Biochemist: Let's begin with the starting design, a 69-residue minibinder, and how it sits on its target, a JmjC domain-containing protein (possibly just one domain of it).
The target sequence: MVERNLFPAKLMGKNARFGHIWRNVYKKHDYQDAHIHPKSQWSYVIYVDVTSRTAFFNPSIHNIQNHFGCTLPQFPLDYKPNLEPGSIIIFPSFLMHMVNSGNEGTTISGNIYMEYS
The starting binder: MKLKITREQFRKSLENMLKFYMNLNSGFSPEEYEELIEALEEIFDSVFGDFDEAEFDVDDVDPIFFVQQ

The two are predicted to dock like this:
């Protein structure tokens, strides 16, 4: 009963389904607050004509800081990829992220839903 | 506007993201990482076409404008 019930489901799941795909159209001062994408498992952003200004945050930082009493370079606070136009990034939908202002242009986003039964 | 995403860029960015996330929440073997990358590659091929040959039209994608600025 014990260890088998604690094993996570397969990461990829089954019956992958793409949700609605959309364009994010930014003016120079536009930004997105920190958020996650509820109910989906994977999300993606395509940088059409802008460089990435997306920052992803370490979901465990509070636990790490609580146990170590400091930040450590081995456990980074965030990830800020520098992706050029024409690039795509894929990330777990529960990973908190934001979009900094400073680019005027377009990204394309969407969510991927997977079943784990 | 036509957009083409290269397979090399797709794989590289996914590897970097998975290293960031998985280094924080380890539990995957190298084989499991590779299986995930290949599966996501295959899924995205089905939607965006062969990365090396296909193009898709950005203007066909519905826009969202940000109003809370």
């Amino acid at each position: 009963m014990v260890e088998r019930n604690l094993f996570p489901a397969k990461l990829m799941g089954k019956n992958a389904r793409f949700g609605h795909i959309w364009r994010n159209v930014y003016k120079k001062h536009d930004y997105q607050d920190a958020h996650i994408h509820p109910k989906s498992q994977w999300s993606y952003v395509i940088y059409v004509d802008v460089t990435s200004r997306t920052a992803f945050f370490n979901p465990s930082i509070h636990n790490i800081q609580n146990h170590f009493g400091c930040t450590l370079p081995q456990f980074p606070l965030d990830y800020k990829p520098n992706l050029e136009p024409g690039s795509i990034i894929i990330f777990p939908s529960f990973l908190m992220h934001m979009v900094n202002s400073g680019n005027e242009g377009t990204t394309i986003s969407g969510n991927i839903y997977m079943e784990y039964s | 506007m036509k957009l083409k995403i290269t397979r090399e860029q797709f794989r590289k960015s996914l590897e970097n993201m998975l290293k960031f996330y998985m280094n924080l929440n380890s539990g995957f073997s190298p084989e499991e990482y590779e299986e995930l990358i290949e599966a996501l590659e295959e899924i995205f091929d089905s939607v965006f076409g062969d990365f090396d040959e296909a193009e898709f039209d950005v203007d066909d994608v519905d826009p969202i404008f940000f109003v809370q600025q």
How does it hold on?

Structural biologist: Helix 1 lays binder F10, L14, M17 and F20 along a greasy target surface that includes I88, I90, P92, Y79 and L95. Helix 2 sets L36 and L40 against target W42, and I43 and F44 near target F18. The C-terminal loop runs beside target R23 to Y26, partly through backbone hydrogen bonds. Everything here is computed, structures and outcomes alike: none of these binders has been made or tested, so any effect on binding is a prediction.

Biochemist: First mutant: N16W, L36Y, V47Y and V61Q. N16 only grazes target Y79, L36 touches L11 and W42, V47 touches F18, and V61 sits on I21, W22, R23 and I108. Would these substitutions make the binder better?

Structural biologist: Probably not; it looks worse, so the starting design stays the incumbent. The model finds no placement it trusts, so there are no new contacts to read. One plausible factor is polar Q61 facing the largely nonpolar patch around target I21, W22 and I108, but four changes came together.

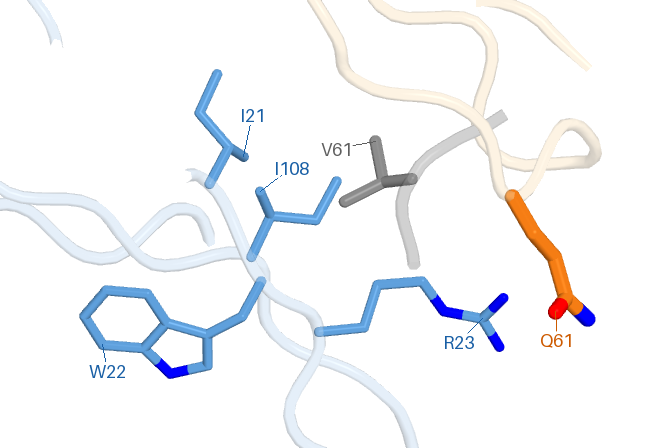
V61Q in close-up, with the old side chain gray, the new one orange and target residues I21, W22, R23 and I108 blue. Only one of the repeated predictions is pictured each time, with dashes for its possible hydrogen bonds; the discussion ignores those that don't recur across predictions.

Biochemist: Next, F20L with I43V. F20 lies against target P76, D78, Y79 and L95; I43 against A16, F18 and M114. For binding to the target, is this variant an upgrade or a downgrade?

Structural biologist: A downgrade, by prediction, and it is dropped. Again the pose can't be trusted. Both substitutions shrink a nonpolar side chain, and F20L also removes an aromatic ring, so lost packing is a fair guess. The pair can't be separated.

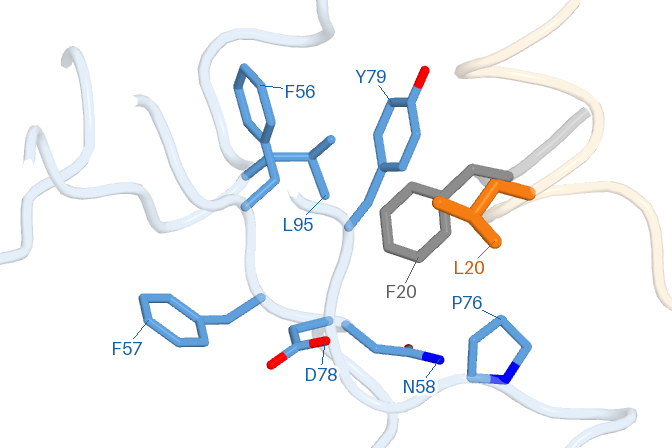
F20L in close-up, with target residues F56, F57, N58, P76, D78, Y79 and L95.

Biochemist: Now L24I, E35F, I64F and F66L. L24 touches target N58, E35 has no lasting contact, I64 packs against W22, and F66 spans N24, V25, Y26, D30 and Q32. Does this set improve binding, or is it a liability?

Structural biologist: Neither; it's predicted neutral, and the incumbent stays. I24 adds target P59 and P76, F35 finds F7, and F64 keeps W22. Against that, L66 loses V25 and D30, and binder F44 loses Y44, I88 and I112. Gains and losses may simply offset each other.

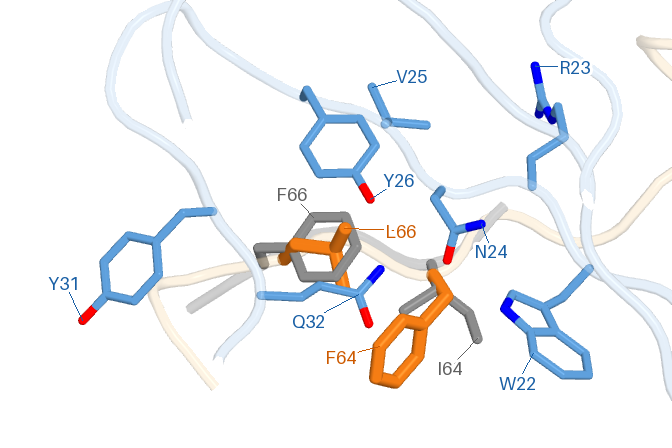
F66L and I64F in close-up, with target residues W22, R23, N24, V25, Y26, Y31 and Q32.

Biochemist: E32D and V67P, then. Neither old residue holds a steady target contact. Would they make the binder better?

Structural biologist: Probably, yes. This mutant becomes the incumbent, carrying both substitutions. D32 still touches nothing, while P67 packs on target Y26 and Q32 and its backbone hydrogen-bonds to Q32. Proline's rigidity may help hold the loop there, though V67P wasn't tried alone.

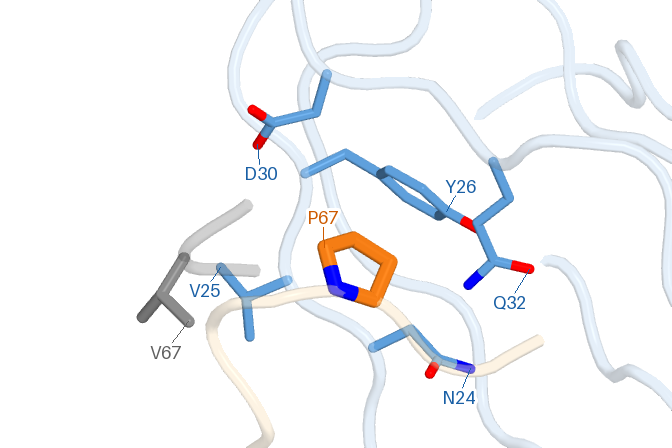
V67P in close-up, the old binder laid onto the new pose, with target residues N24, V25, Y26, D30 and Q32.

Biochemist: On that background, L36G and S46Y. L36 packs on target M12 and W42; S46 has no steady contact. Upgrade or downgrade for binding?

Structural biologist: A downgrade, as modelled, so the incumbent holds. No reliable pose emerges. Glycine has no side chain to offer W42 and tends to loosen a helix, which may contribute; S46Y could matter too.

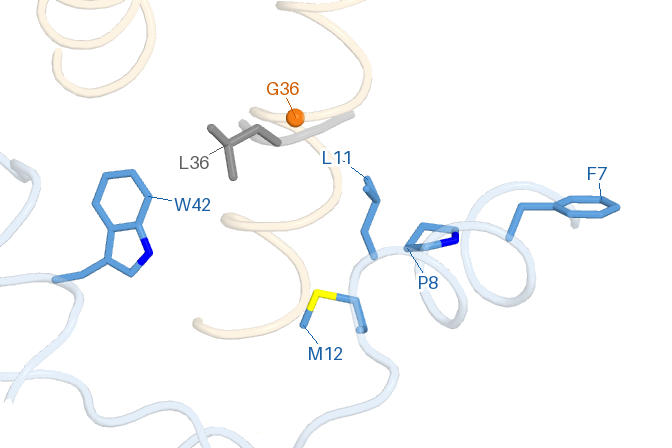
L36G in close-up, with target residues F7, P8, L11, M12 and W42.

Biochemist: L36 again, but as L36I, with F48K, D59S and I64V. L36 still touches M12 and W42, F48 touches I46, D59 touches nothing steadily, and I64 packs on W22. Does this improve binding, or is it a liability?

Structural biologist: Neither; the prediction is about even, and the incumbent stays. I36 keeps target W42 and swaps M12 for L11. V64 keeps W22, S59 remains idle, and K48 loses I46. Isoleucine is still nonpolar, which may be why position 36 tolerates it.

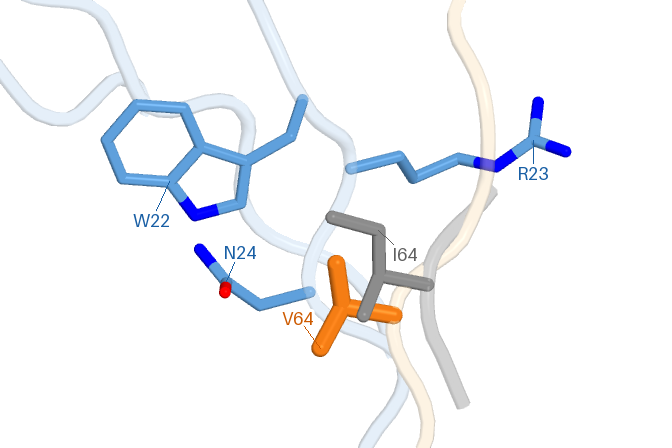
I64V in close-up, with target residues W22, R23 and N24.

Biochemist: L14A, L24I, A39Q and F66L come next. L14 packs on target I90 and L24 on N58, while A39 and F66 have no steady contact in the incumbent. Would this mutant be better?

Structural biologist: Probably, yes, and by a large predicted margin. All four substitutions go forward. The pose shifts: A14 just brushes I90, I24 touches N58 and P76, and L66 only grazes N24. Q39 hydrogen-bonds to target W42 and packs on W42 and M114. A longer, polar side chain at 39 plausibly helps, but the gain belongs to the set.

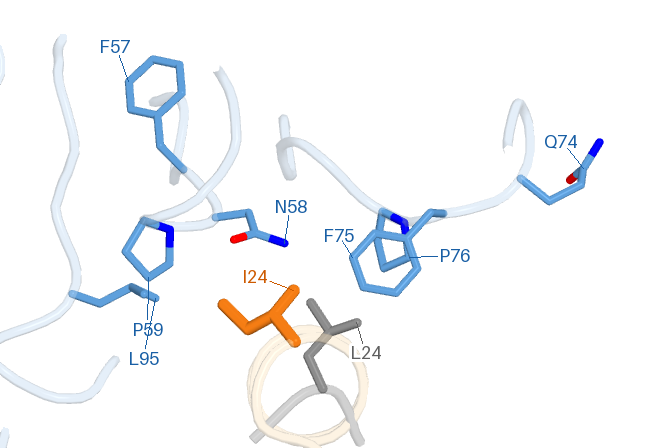
L24I in close-up, with target residues F57, N58, P59, Q74, F75, P76 and L95.

Biochemist: From there, L3V, F10V, F51A and Q69Y. L3 packs on target V48, F10 on I88 and I90, F51 on V2, and Q69 on W22 and H35. Upgrade or downgrade?

Structural biologist: A downgrade, and a large one by prediction; none is kept. V3 holds V48, but V10 loses I90, A51 loses V2, and Y69 touches nothing steadily. Smaller side chains at 10 and 51 leave less to pack, a likely part of the loss.

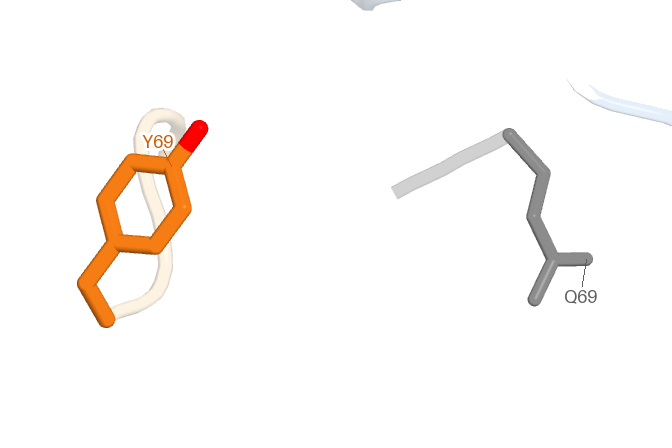
Q69Y in close-up, the old binder laid onto the new pose, with no target residue close enough to be drawn.

Biochemist: Q39N with F51A. Q39 has its hydrogen bond to target W42 and packs on W42 and M114; F51 packs on V2. Does that improve binding, or is it a liability?

Structural biologist: It's a liability, with binding expected to be far worse, so the incumbent remains. N39 keeps M114 but loses W42, and A51 again touches nothing. Asparagine has the same amide on a shorter chain, so reach may be the problem at 39. F51A muddies the verdict.

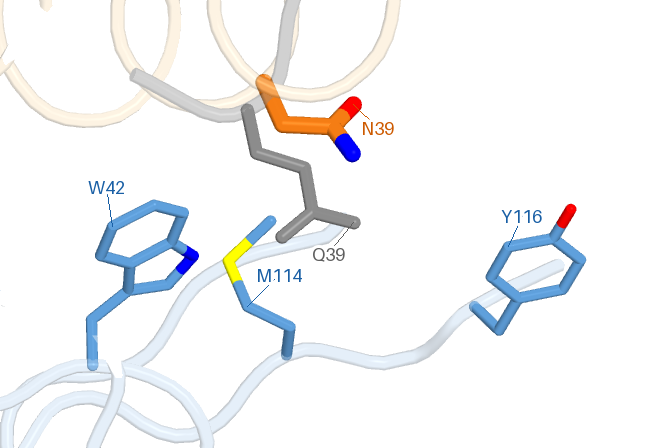
Q39N in close-up, with target residues W42, M114 and Y116.

Biochemist: I5L, F56R, P67Y and Q69V. I5 touches target L6 and I88; F56 touches L6, I46 and I108; P67 grazes Y31; Q69 packs on W22 and H35. Would they help?

Structural biologist: Probably not; it looks far worse, and nothing is carried over. The pose shifts. L5 keeps only I88, R56 has no steady contact, Y67 packs on Y31, and V69 just grazes Y31. A positive charge suits the nonpolar trio of L6, I46 and I108 poorly, a likely contributor among four changes.

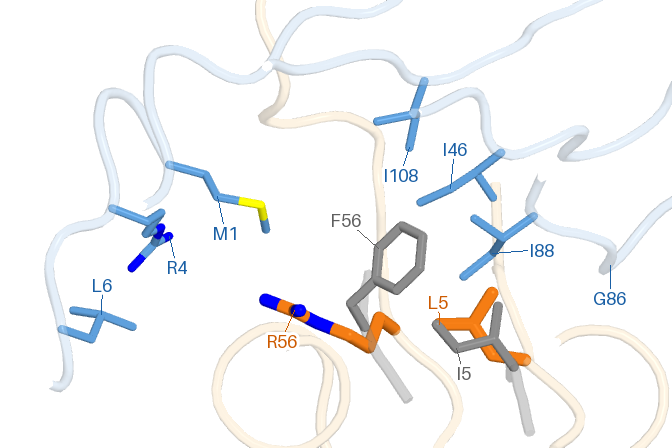
I5L and F56R in close-up, with target residues M1, R4, L6, I46, G86, I88 and I108.

Biochemist: F20L returns, now with E42D. F20 packs on target F56, P76, D78, Y79 and L95. E42 hydrogen-bonds to N15 and to the backbone of K14, N15 and A16. Upgrade or downgrade?

Structural biologist: A downgrade, predicted to be large; the incumbent stands. L20 keeps only Y79, and D42 only packs on K14. Both new side chains are smaller, and reduced reach would fit both losses. Neither change is isolated.

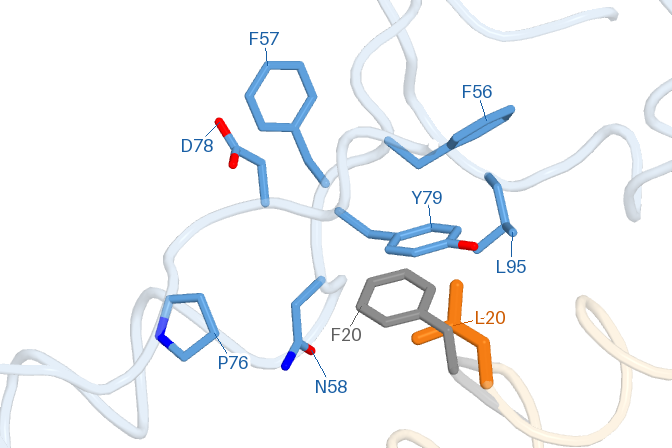
F20L in close-up, with target residues F56, F57, N58, P76, D78, Y79 and L95.

Biochemist: S26P and P63Q. S26 has no steady contact; P63 packs on target R23. Does this pair improve binding, or is it a liability?

Structural biologist: It improves predicted binding, and both substitutions join the incumbent. P26 still touches nothing. Q63 packs on target W22, and its backbone pairs with that of R23, a bond proline's backbone, lacking an N-H, is less equipped to make. Neighboring loop contacts also rearrange, so the credit stays shared.

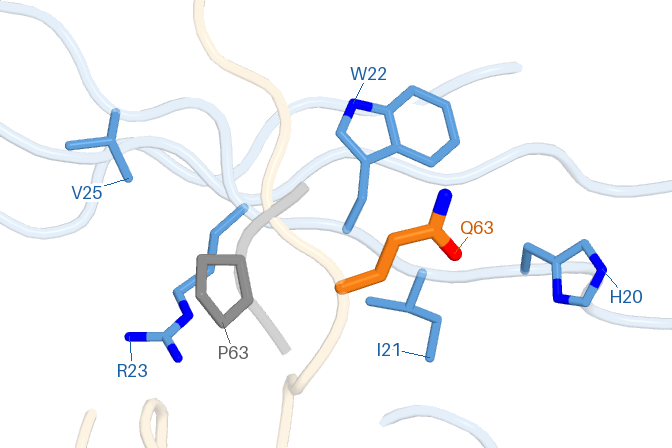
P63Q in close-up, with target residues H20, I21, W22, R23 and V25.

Biochemist: Q9H and V58E. Q9 packs on target S87 and I88 and hydrogen-bonds to the I88 backbone; V58 packs on V48 and I108. Would this be better?

Structural biologist: Probably not; it looks far worse, and the incumbent is unchanged. E58 does gain a salt bridge with target R23, but it gives up V48 and I108, while H9 loses its hydrogen bond. The new charge pair may not repay those losses.

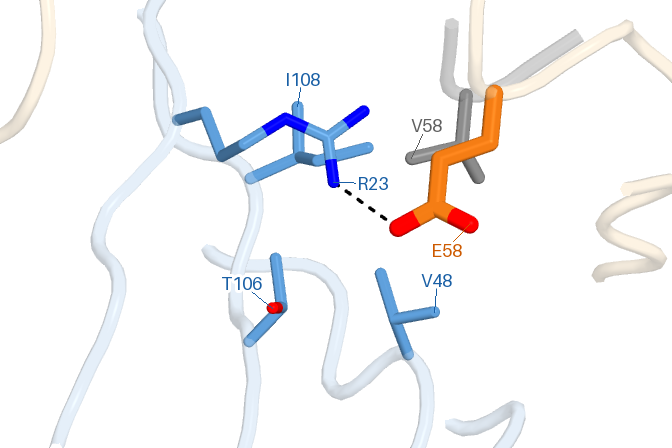
V58E in close-up, with target residues R23, V48, T106 and I108.

Biochemist: D45W with Q69Y. D45 has no steady contact, and Q69 only grazes target H29, D30 and Y31. Upgrade or downgrade?

Structural biologist: A downgrade, again large by prediction, and not adopted. W45 makes no steady contact and Y69 merely brushes Y31. The pose shifts, and Q39 loses its hydrogen bond to W42 and its packing on M114. The contacts at 45 and 69 themselves don't explain the size of the drop.

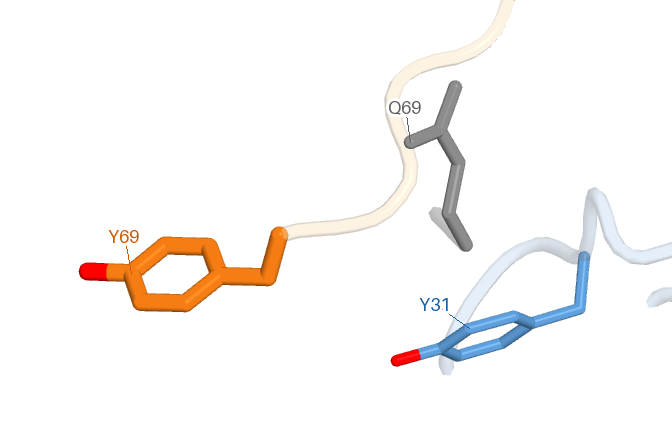
Q69Y in close-up, the old binder laid onto the new pose, with target residue Y31.

Biochemist: M17F, F20M, L40N and G49A. M17 touches target F56, Y79, I89, F91 and P92; F20 touches F56, D78, Y79 and L95; L40 touches W42 and I90; G49 grazes R4. Improvement or liability?

Structural biologist: A liability, with much weaker binding predicted, so the incumbent stays. The model can't place this mutant reliably. Polar N40 beside nonpolar I90 and W42 is one plausible trouble, but the cause can't be assigned.

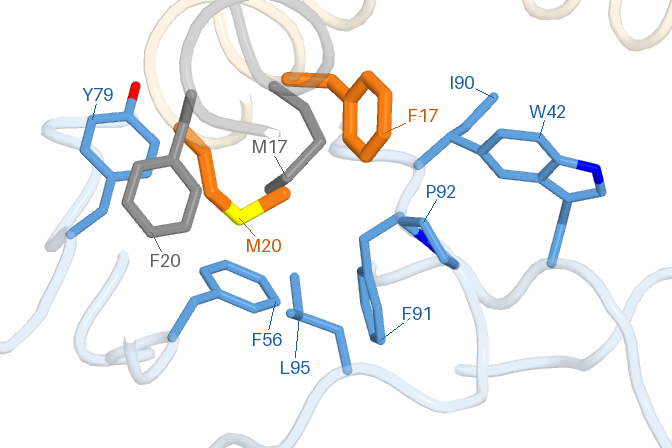
M17F and F20M in close-up, with target residues W42, F56, Y79, I90, F91, P92 and L95.

Biochemist: L3I, Q9R, F56I and P67I. L3 packs on target V48; Q9 on S87 and I88, with its bond to the I88 backbone; F56 on L6, I46 and I108; P67 on V25, Y26 and Q32. Would they make it better?

Structural biologist: Probably not; it looks far worse, and all four are dropped. I3 keeps V48, and R9 gains a salt bridge with target E84 and a bond to the P85 backbone. But I56 only grazes I46, and I67 has no steady contact. Losing the aromatic ring at 56 may cost packing.

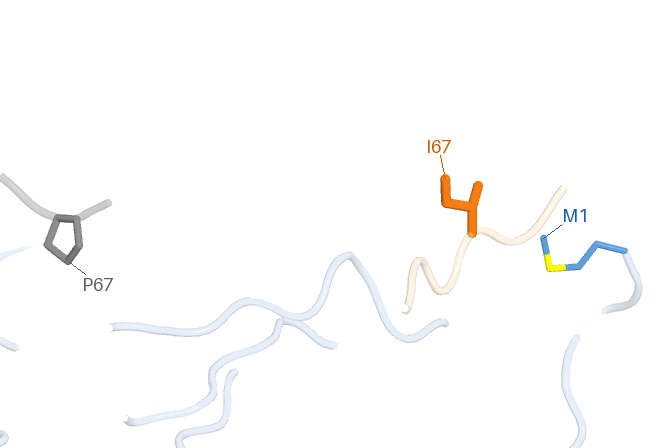
P67I in close-up, the old binder laid onto the new pose, with target residue M1.

Biochemist: L3V, K4R, Y21L and D62N. L3 packs on target V48, K4 grazes G86, Y21 packs on F94, and D62 has no steady contact. Upgrade or downgrade?

Structural biologist: An upgrade, by prediction, and all four are carried forward. V3 touches I46 as well as V48, R4 still grazes G86, and the backbone of N62 pairs with that of R23. L21 moves onto target P92 and L95, where a nonpolar side chain seems fitting. No single substitution earns the credit.

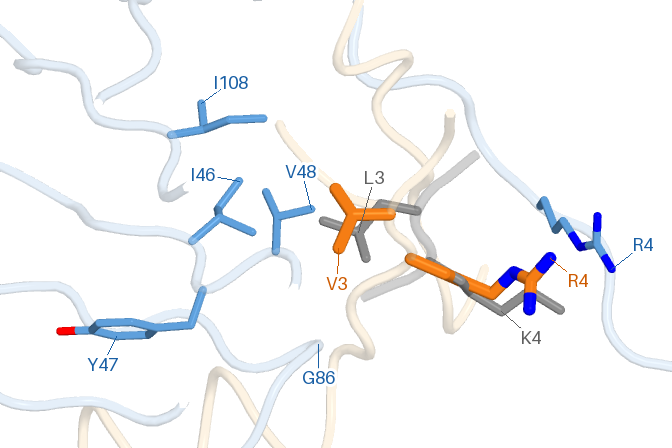
L3V and K4R in close-up, with target residues R4, I46, Y47, V48, G86 and I108.

Biochemist: L21M, I24Q, E35K and V58Y. L21 packs on target P92 and L95; I24 on N58, P59 and P76; E35 hydrogen-bonds to Y116; V58 packs on V48. Does this improve binding, or is it a liability?

Structural biologist: It's a liability, and predicted binding falls far; the incumbent stays. M21 touches P92 and F94, Q24 bonds to N58 but loses both prolines, K35 loses Y116, and Y58 moves to I21, R23 and I108. The pose shifts too. Swapping nonpolar I24 for a polar residue may be part of it.

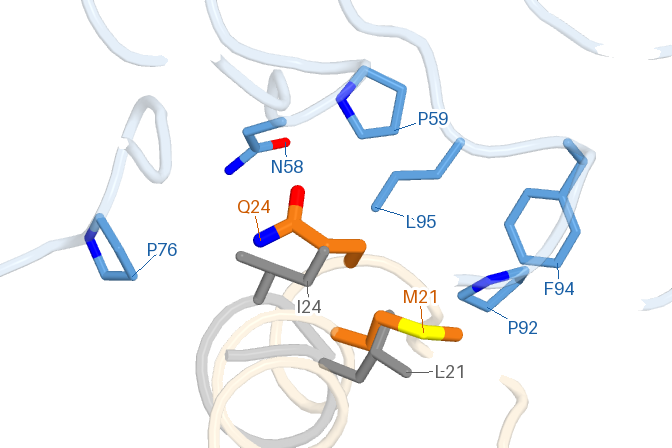
I24Q and L21M in close-up, with target residues N58, P59, P76, P92, F94 and L95.

Biochemist: So which design finishes best?

Structural biologist: The mutant that brought in L3V, K4R, Y21L and D62N, on top of the earlier accepted substitutions. It is predicted to be far better than the start, with a confidently modelled interface.
The final binder: MKVRITREQFRKSAENMLKFLMNINPGFSPEDYEELIEQLEEIFDSVFGDFDEAEFDVDDVNQIFLPQQ

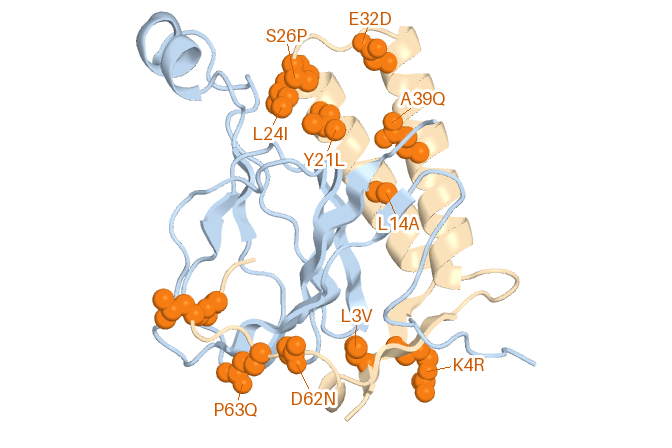
The whole final complex, target pale blue and binder pale orange, with the side chains that differ from the start as orange spheres.

Biochemist: What does this target want from a binder?

Structural biologist: On helix 1, the predictions favor nonpolar side chains facing target I88 to P92, Y79 and L95: F10, M17, F20 and L21. Keep the ring at F20, since every mutant with leucine or methionine there did worse, though always in company. I24 suits the N58, P59 and P76 patch. Q9 looks best left alone: histidine and arginine both appear only in far worse mutants.

On helix 2, position 36 wants a nonpolar side chain against W42. Isoleucine came out even, while the glycine and tyrosine mutants lost. Q39 reaches W42, M114 and Y116, and E42 holds the K14 to A16 stretch; their shorter relatives, asparagine and aspartate, look risky.

In the strands and loops, keep F56 aromatic and V58 small and nonpolar, and leave F51 and Q69 in place. Q69 makes several polar contacts in the final model, and every mutant replacing it fell far. V61 and the backbone around N62 to I64 line up along target I21 to R23, and P67 sits by Y26 and Q32.

Above all, avoid putting charge or polarity onto nonpolar patches, or trimming side chains that reach their partners. A new salt bridge didn't rescue either mutant that gained one at the edited site. Most of these lessons come from grouped substitutions, so they are leanings to test one at a time.